Design review of a minibinder against an Actinomycetes AAA domain-containing protein

Target sequence: MLGYDAAHALARTLVMHEYTAILECTYARREQRASLRGAVPTASSPALWVVEFMISPDEAVERFRRRREATDLDEASLRERVENFPYWDGALRIDSSSADTRGLADQVITWLQGQPASADWTGWVEAGRAW

Starting binder sequence: MTIEEIADRYRREHPDLTIRSFIDPDAEPEPPAVYVVAGLDGRAAAVAIEAAERLLEAGAKLRWYIISVPSPDSIS

Here is the predicted structure of the unmutated complex.
């Protein structure tokens, strides 16, 4: 939570001065999502757009192995986190294996240029994992 | 205190965060700045940074947040 608290305090300041903030974190837990919602001014419901980068458990484990020596315990925990990630229907889901960085950014930008409806803050927060 | 001065303070105090700013110095009357606040993860942060640069170039006028789901780099 410490890194989330700092990022959210800065994001609040940015939004209050009408700047755009892009936050990149895991946000798997309801507590993390609620922290962002709580940082945003309650007098307005600022626009929220959520992008979720999907990855299969097998691919996640494969990428983990390439970066460091792994154990079965470490891989089992990683697999469980990926398998149980609380994907939410209001988010844009992008297959993280579908393109390189530029191609993934293209998908995000194309979606935003289509002027999608702002996400439901309460729905996003409640979709997070309770633990 | 300017927004950049505040962001610089956060950069110093929170080395676990990547804070990138994309500012059009010629823009008025609105601030067309886009800020990326990310963990040190490489891939998802890189996508956020690429998107921010391109949104500024396109004259983005909407306040918004992109919340990425972890890539393998984010999960590890």
């Amino acid at each position: 939570m410490l890194g989330y608290d700092a990022a959210h305090a800065l994001a609040r300041t940015l939004v209050m001065h009408e700047y755009t903030a892009i936050l990149e974190c895991t946000y798997a837990r309801r507590e993390q999502r609620a922290s962002l919602r709580g940082a945003v001014p309650t007098a307005s419901s600022p626009a929220l757009w959520v992008v979720e980068f999907m990855i299969s458990p097998d691919e996640a484990v494969e990428r983990f192995r390439r970066r460091r020596e792994a154990t079965d315990l470490d891989e089992a925990s990683l697999r469980e986190r990926v398998e149980n990630f609380p994907y939410w229907d209001g988010a844009l889901r992008i297959d993280s294996s579908s393109a390189d960085t530029r191609g993934l950014a293209d998908q995000v930008i194309t979606w935003l240029q289509g002027q999608p409806a702002s996400a439901d803050w309460t729905g996003w927060v409640e979709a997070g994992r309770a633990w | 205190m300017t927004i950049e001065e505040i962001a610089d303070r956060y950069r110093r105090e929170h080395p676990d965060l990547t804070i990138r700013s994309f500012i059009d110095p010629d823009a008025e009357p609105e601030p067309p700045a886009v800020y990326v606040v990310a963990g040190l993860d490489g891939r998802a942060a890189a996508v956020a940074i690429e998107a921010a640069e391109r949104l500024l170039e396109a004259g983005a006028k909407l306040r918004w947040y992109i919340i990425s789901v972890p890539s393998p780099d984010s999960i590890s």

All structures and binding effects described here were predicted by computation, not measured.

The first candidate changed V to I at position 36 and V to A at position 37, in the binder's second strand. By the model's reckoning, it was a weaker binder than the starting design. V37 had rested against target A7 and L23, with backbone hydrogen bonds to I22 and E24. Alanine kept none of these, and I36 only grazed target I22 and E24. Neighboring backbone bonds to target T20 also vanished, suggesting that the strand pairing had loosened.

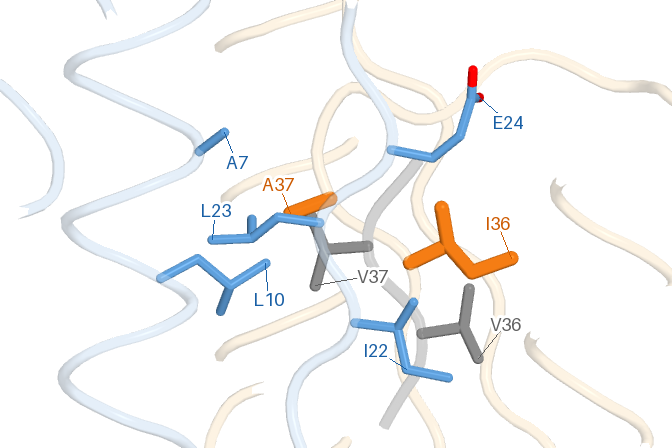
V to I at position 36 and V to A at position 37 near target A7, I22, L23 and E24, with old side chains gray, new ones orange and target residues blue. These views use one predicted model apiece and draw its polar contacts as dashes; only those that persist from model to model count as bonds in the text.

The next candidate changed A to H at position 51, in the second helix, and I to W at position 67, in the third strand. The binder appeared in prediction to hold the target just as tightly. H51 kept target I109 and added V108. W67 left target Y27 and W124 for the nonpolar surface around I22, F53 and V108, apparently an even trade. Neither substitution was kept.

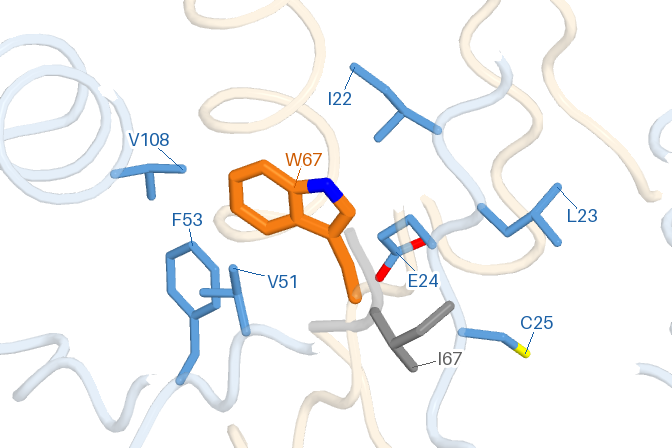
I to W at position 67, with target I22, L23, V51, F53 and V108.

Given W to G at position 64 and I to V at position 75, the binder was predicted to bind better, and this became the best design so far. Third-strand W64 had lain against target W49 and L112, whereas glycine made only glancing contact. Loop position 75 had no steady contact in either form. Removing a bulky ring may have eased crowding, but the contacts did not explain the gain.

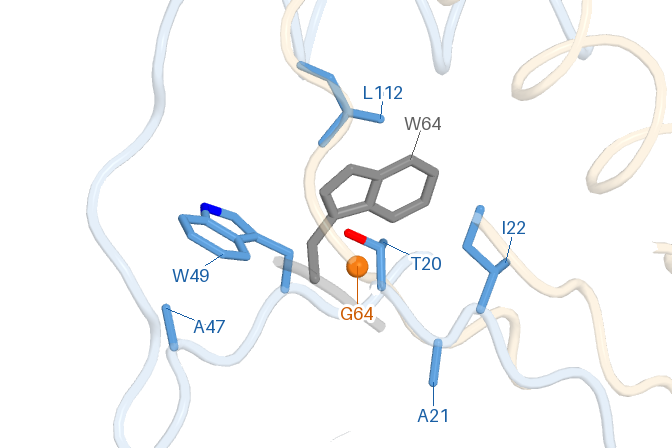
W to G at position 64, with target T20, A21, W49 and L112.

With A to K at position 38, I to W at position 67 and S to L at position 74, predicted affinity fell sharply. A38 had fitted against target E24, but lysine scarcely reached it despite its opposite charge, and binder G39 lost its hydrogen bond there. W67 gained packing on target I22 and V108, while L74 found no steady partner. Since W67 had been tolerated earlier, disruption beside E24 was a plausible cause.

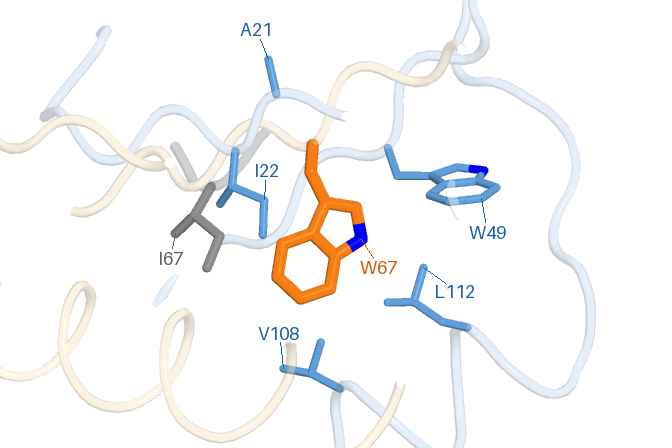
I to W at position 67, with target I22, W49 and V108.

For Y to S at position 10 with R to K at position 63, the computed outcome against the best design so far was a loss. Y10, in the first helix, had covered target A6, A9 and L10, while the small, polar serine only brushed L10. Third-strand K63 gained a salt bridge to target E18, but binder D73 lost one to R67, and G39 lost its bond to E24.

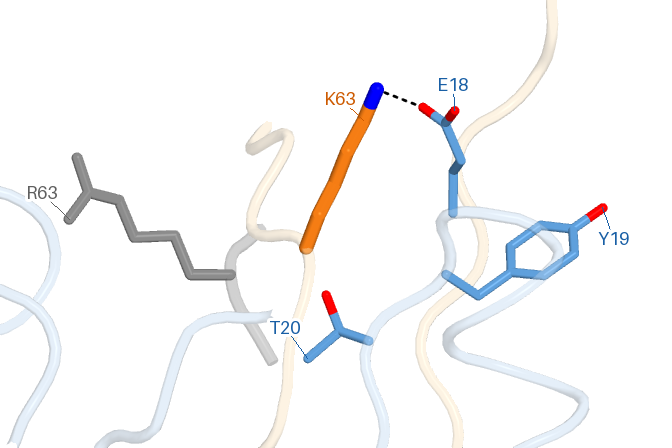
R to K at position 63, with target E18, Y19 and T20.

Another candidate changed V to T at position 47 and Y to E at position 65. The model rated it a stronger binder, and both substitutions were carried forward. Helical T47, similar in shape to valine, stayed against target F53, L104 and A105 but left T101. Y65 had made little contact, whereas E65 formed backbone hydrogen bonds with target T20 and A21. The pose shifted, so the benefit may have come from reseating the strand rather than from the new charge.

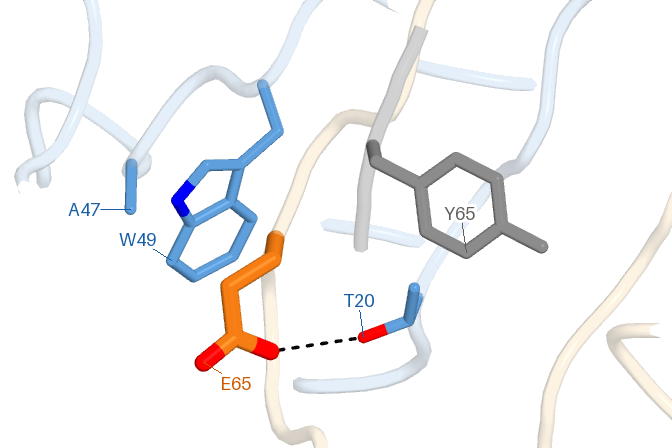
Y to E at position 65, with target T20, A47 and W49.

With V to F at position 36 and E to D at position 50, the modelled binder held the target far less tightly. F36 extended from target I22 to E24, while binder A44 lost its contact with E24, possibly through crowding. In the second helix, E50 had formed a salt bridge with target R102. The shorter aspartate kept the charge but lost the bridge.

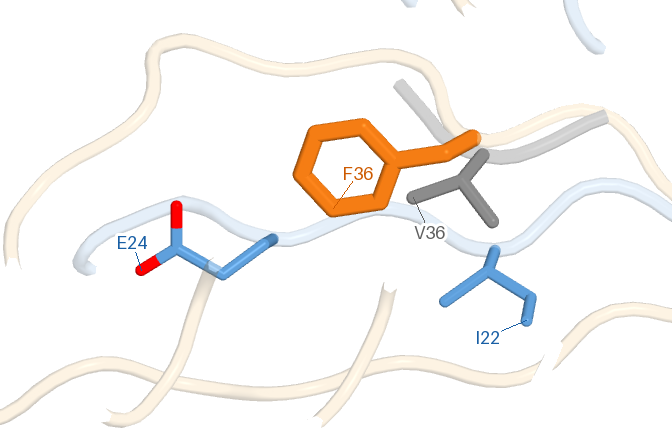
V to F at position 36, with target I22 and E24.

Given V to M at position 37 and S to Q at position 68, the binder was expected to bind much worse. Both strand positions kept their backbone bonds and gained packing. M37 added target L10 and A11, and Q68 reached L23, Y27, L36, L48 and V50. Placing a polar amide in such greasy surroundings may have been costly, as may the approach of binder D41 to the like-charged target E69.

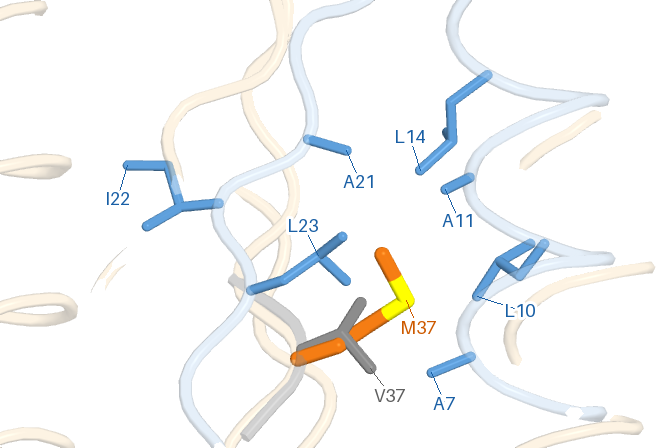
V to M at position 37, with target A7, L10, A11 and L23.

With P to G at position 32, E back to Y at position 65 and I to F at position 66, predicted affinity rose, giving a new best design so far. Y65 lay against target L14 and Y19, with backbone bonds to T20 and I22. Position 66 left the patch around target L48 and W121 to pack on I22 and E24, and binder V34 moved into that patch. In effect, the second and third strands had exchanged roles. Loop G32 touched the target only lightly, though its flexibility may have permitted the rearrangement.

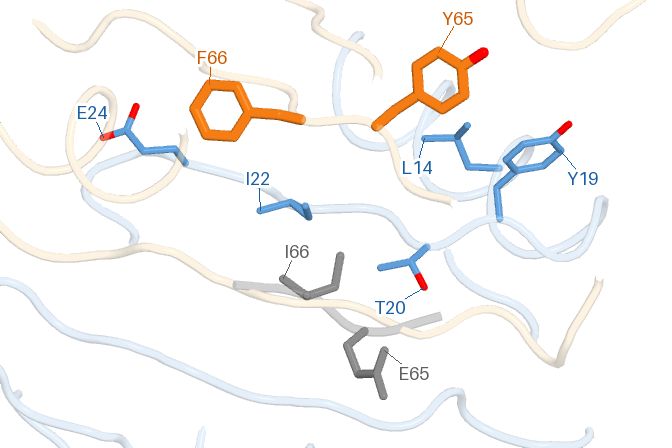
E to Y at position 65 and I to F at position 66, with target L14, Y19, I22 and E24.

For the loop substitutions A to L at position 33 and D to W at position 73, the computed outcome was a large loss. A33 had touched target W49 and bonded to the backbone of A21, and leucine did neither. W73 exchanged a salt bridge with target R81 for packing on I55, R63, L78 and V82. The pose shifted, and the new packing apparently could not repay the lost anchors.

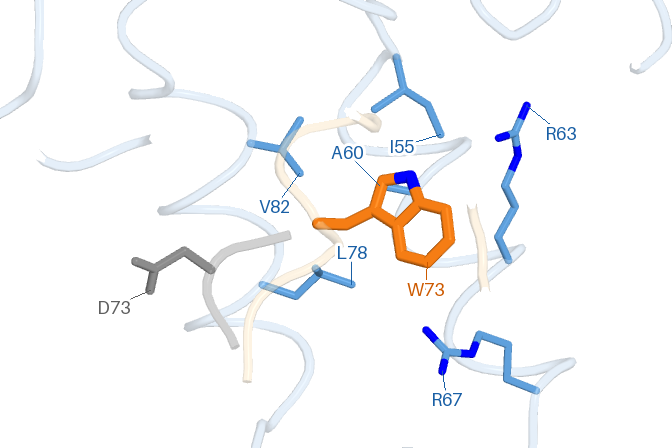
D to W at position 73, with target I55, R63, L78 and V82.

A candidate with Y to W at position 35 and V to L at position 69 was, by the model's reckoning, as good a binder as the best design so far. W35 preserved tyrosine's backbone bonds and its packing on target T20, I22, W49 and L112. L69 added target Y4 and A7 to G3 and C25. Both strand sites seemed to accept larger side chains of similar character, but neither substitution was kept.

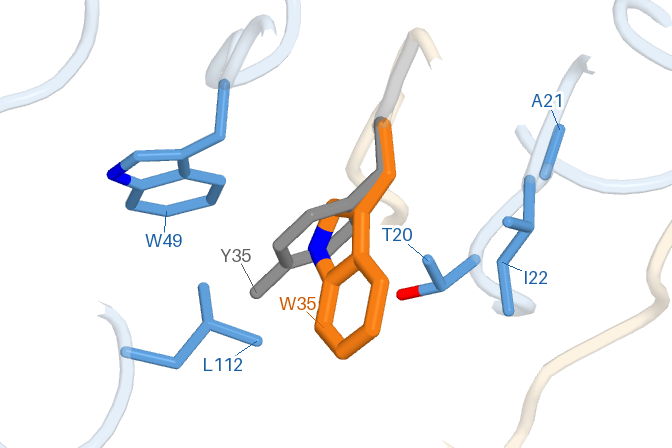
Y to W at position 35, with target T20, I22, W49 and L112.

With the helix substitutions I to Y at position 6 and R to M at position 54, the binder appeared in the model to bind just as tightly, and neither was adopted. Y6 added target L10 to T13. M54 retained packing on target R102 and I109 but gave up the salt bridge to D106. It also removed a positive charge beside R102, which may have offset that cost.

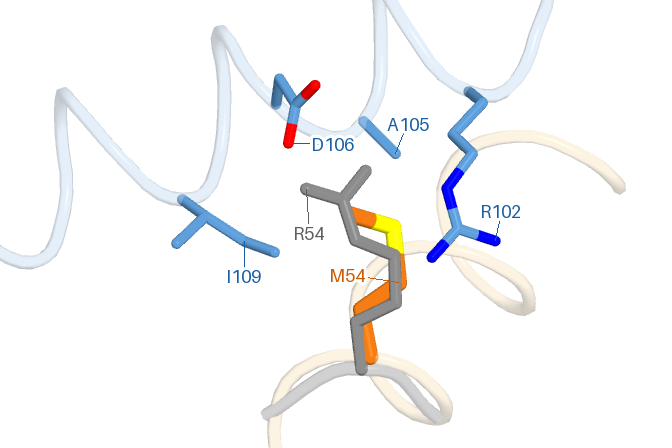
R to M at position 54, with target R102, D106 and I109.

Given Y to V at position 10 and A to H at position 33, the binder was predicted to bind no differently, so the best design so far stood. V10 lost target A6 and A9 but, unlike the earlier serine, remained packed on L10. H33 kept the backbone bond to target A21 and the contact with W49, and added A47. Position 33 could therefore hold something larger than alanine.

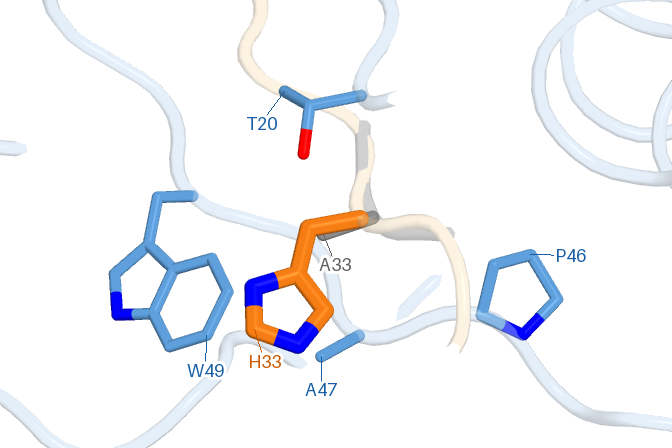
A to H at position 33, with target A47 and W49.

With I to G at position 19 and Y to Q at position 65, computed affinity fell. In the first strand, glycine gave up isoleucine's contact with target L10. Q65 kept its backbone bonds and target L14 but lost the aromatic contact with Y19. Both substitutions stripped nonpolar packing from this face, and either could have been responsible.

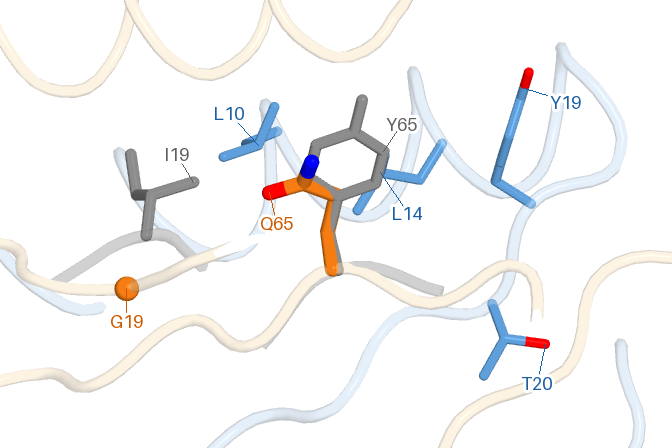
I to G at position 19 and Y to Q at position 65, with target L10, L14 and Y19.

For Y to M at position 35, R to E at position 54 and R to V at position 63, the predicted outcome was a heavy loss. The complex could not be placed reliably, so the new contacts were unknown. The substitutions removed the ring against target W49, put a negative charge where arginine had paired with D106, and removed the arginine that had bonded to E18 and Y19. Their effects could not be separated.

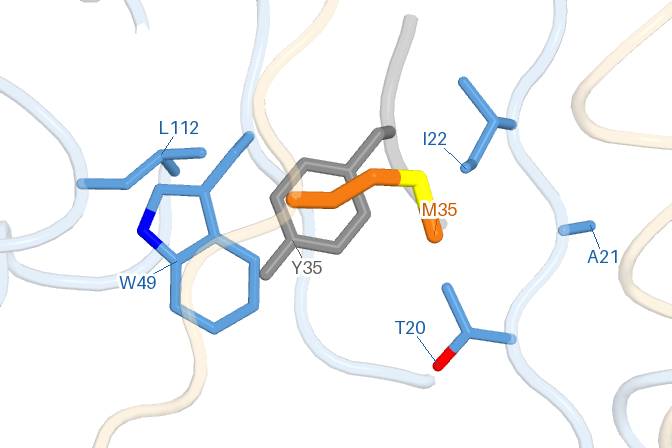
Y to M at position 35, laid onto the earlier design's pose, with target T20, I22, W49 and L112.

A further candidate changed A to W at position 33 and A to Y at position 46, and the model judged it a far weaker binder. Helical position 46 only skimmed target T101 in either form. Like leucine before it, W33 lost target A21 and W49 as the pose shifted. Because histidine had been accommodated, shape or hydrophobicity may have mattered here as well as size.

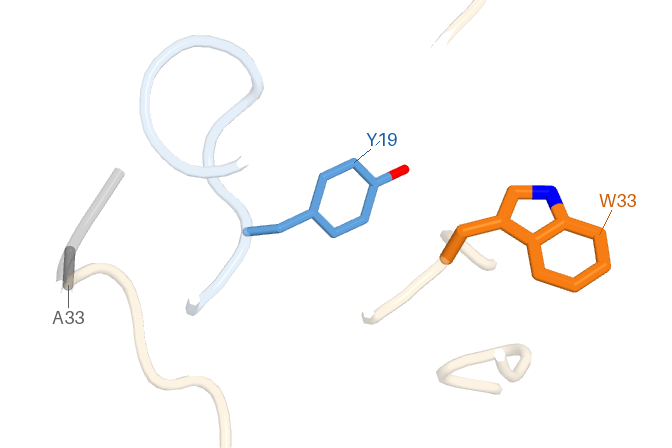
A to W at position 33, with target Y19.

With V to I at position 34, Y to I at position 35 and V to I at position 75, the binder was predicted to bind much less tightly. I34 left target P46, L48 and W121 for T20 and I22, and I35 moved from W49 and L112 to L14. The second strand had thus reverted to its starting arrangement, perhaps for want of an aromatic anchor. I75 also lost valine's contacts with target I55, A60 and R63.

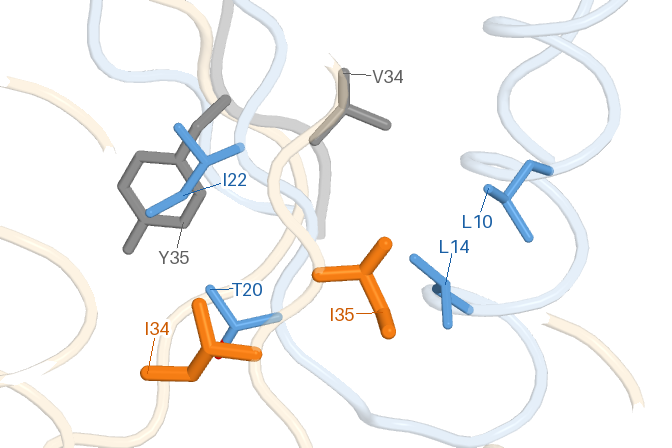
V to I at position 34 and Y to I at position 35, with target L10, L14, T20 and I22.

The best design overall came from the ninth candidate and was predicted, with a confidently modelled interface, to bind far better than the start. It carried P to G at position 32, V to T at position 47, W to G at position 64, I to F at position 66 and I to V at position 75.

Final binder sequence: MTIEEIADRYRREHPDLTIRSFIDPDAEPEPGAVYVVAGLDGRAAATAIEAAERLLEAGAKLRGYFISVPSPDSVS

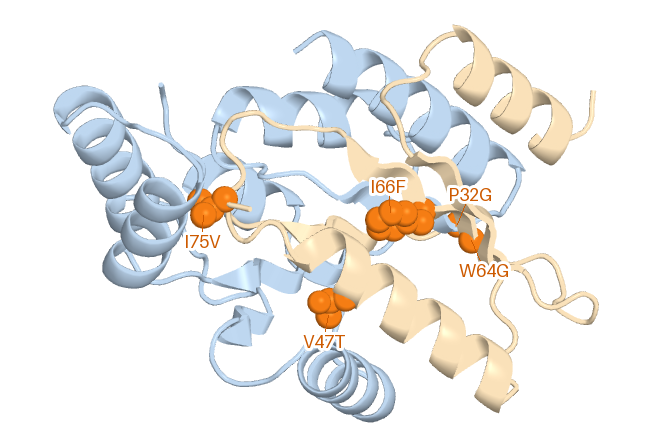
The final complex, with the target pale blue, the binder pale orange and side chains that differ from the start as orange spheres.

The predictions favored backbone pairing above all, with binder positions 33 to 39 running between the target's A21 to T26 and A47 to F53 segments, and positions 63 to 69 along T20 to E24. The best arrangement had glycines at binder positions 32 and 64, valine at 34 against target L48 and W121, an aromatic residue at 35 against W49 and L112, tyrosine at 65 against L14 and Y19, and phenylalanine at 66 against I22. Around this core, the predictions favored nonpolar side chains at binder positions 10 and 19 over target L10, a compact residue at 47 against F53, and the salt bridges from binder E50 to target R102 and binder D73 to target R81.

Although every substitution was tried in combination, the predictions argued against leucine or tryptophan at position 33, removing the ring at 35 and shortening the acid at 50. They also disfavored placing a long polar side chain in the nonpolar patch around target L48. Extra packing alone did not improve predicted binding, particularly when it came at the expense of the strand arrangement.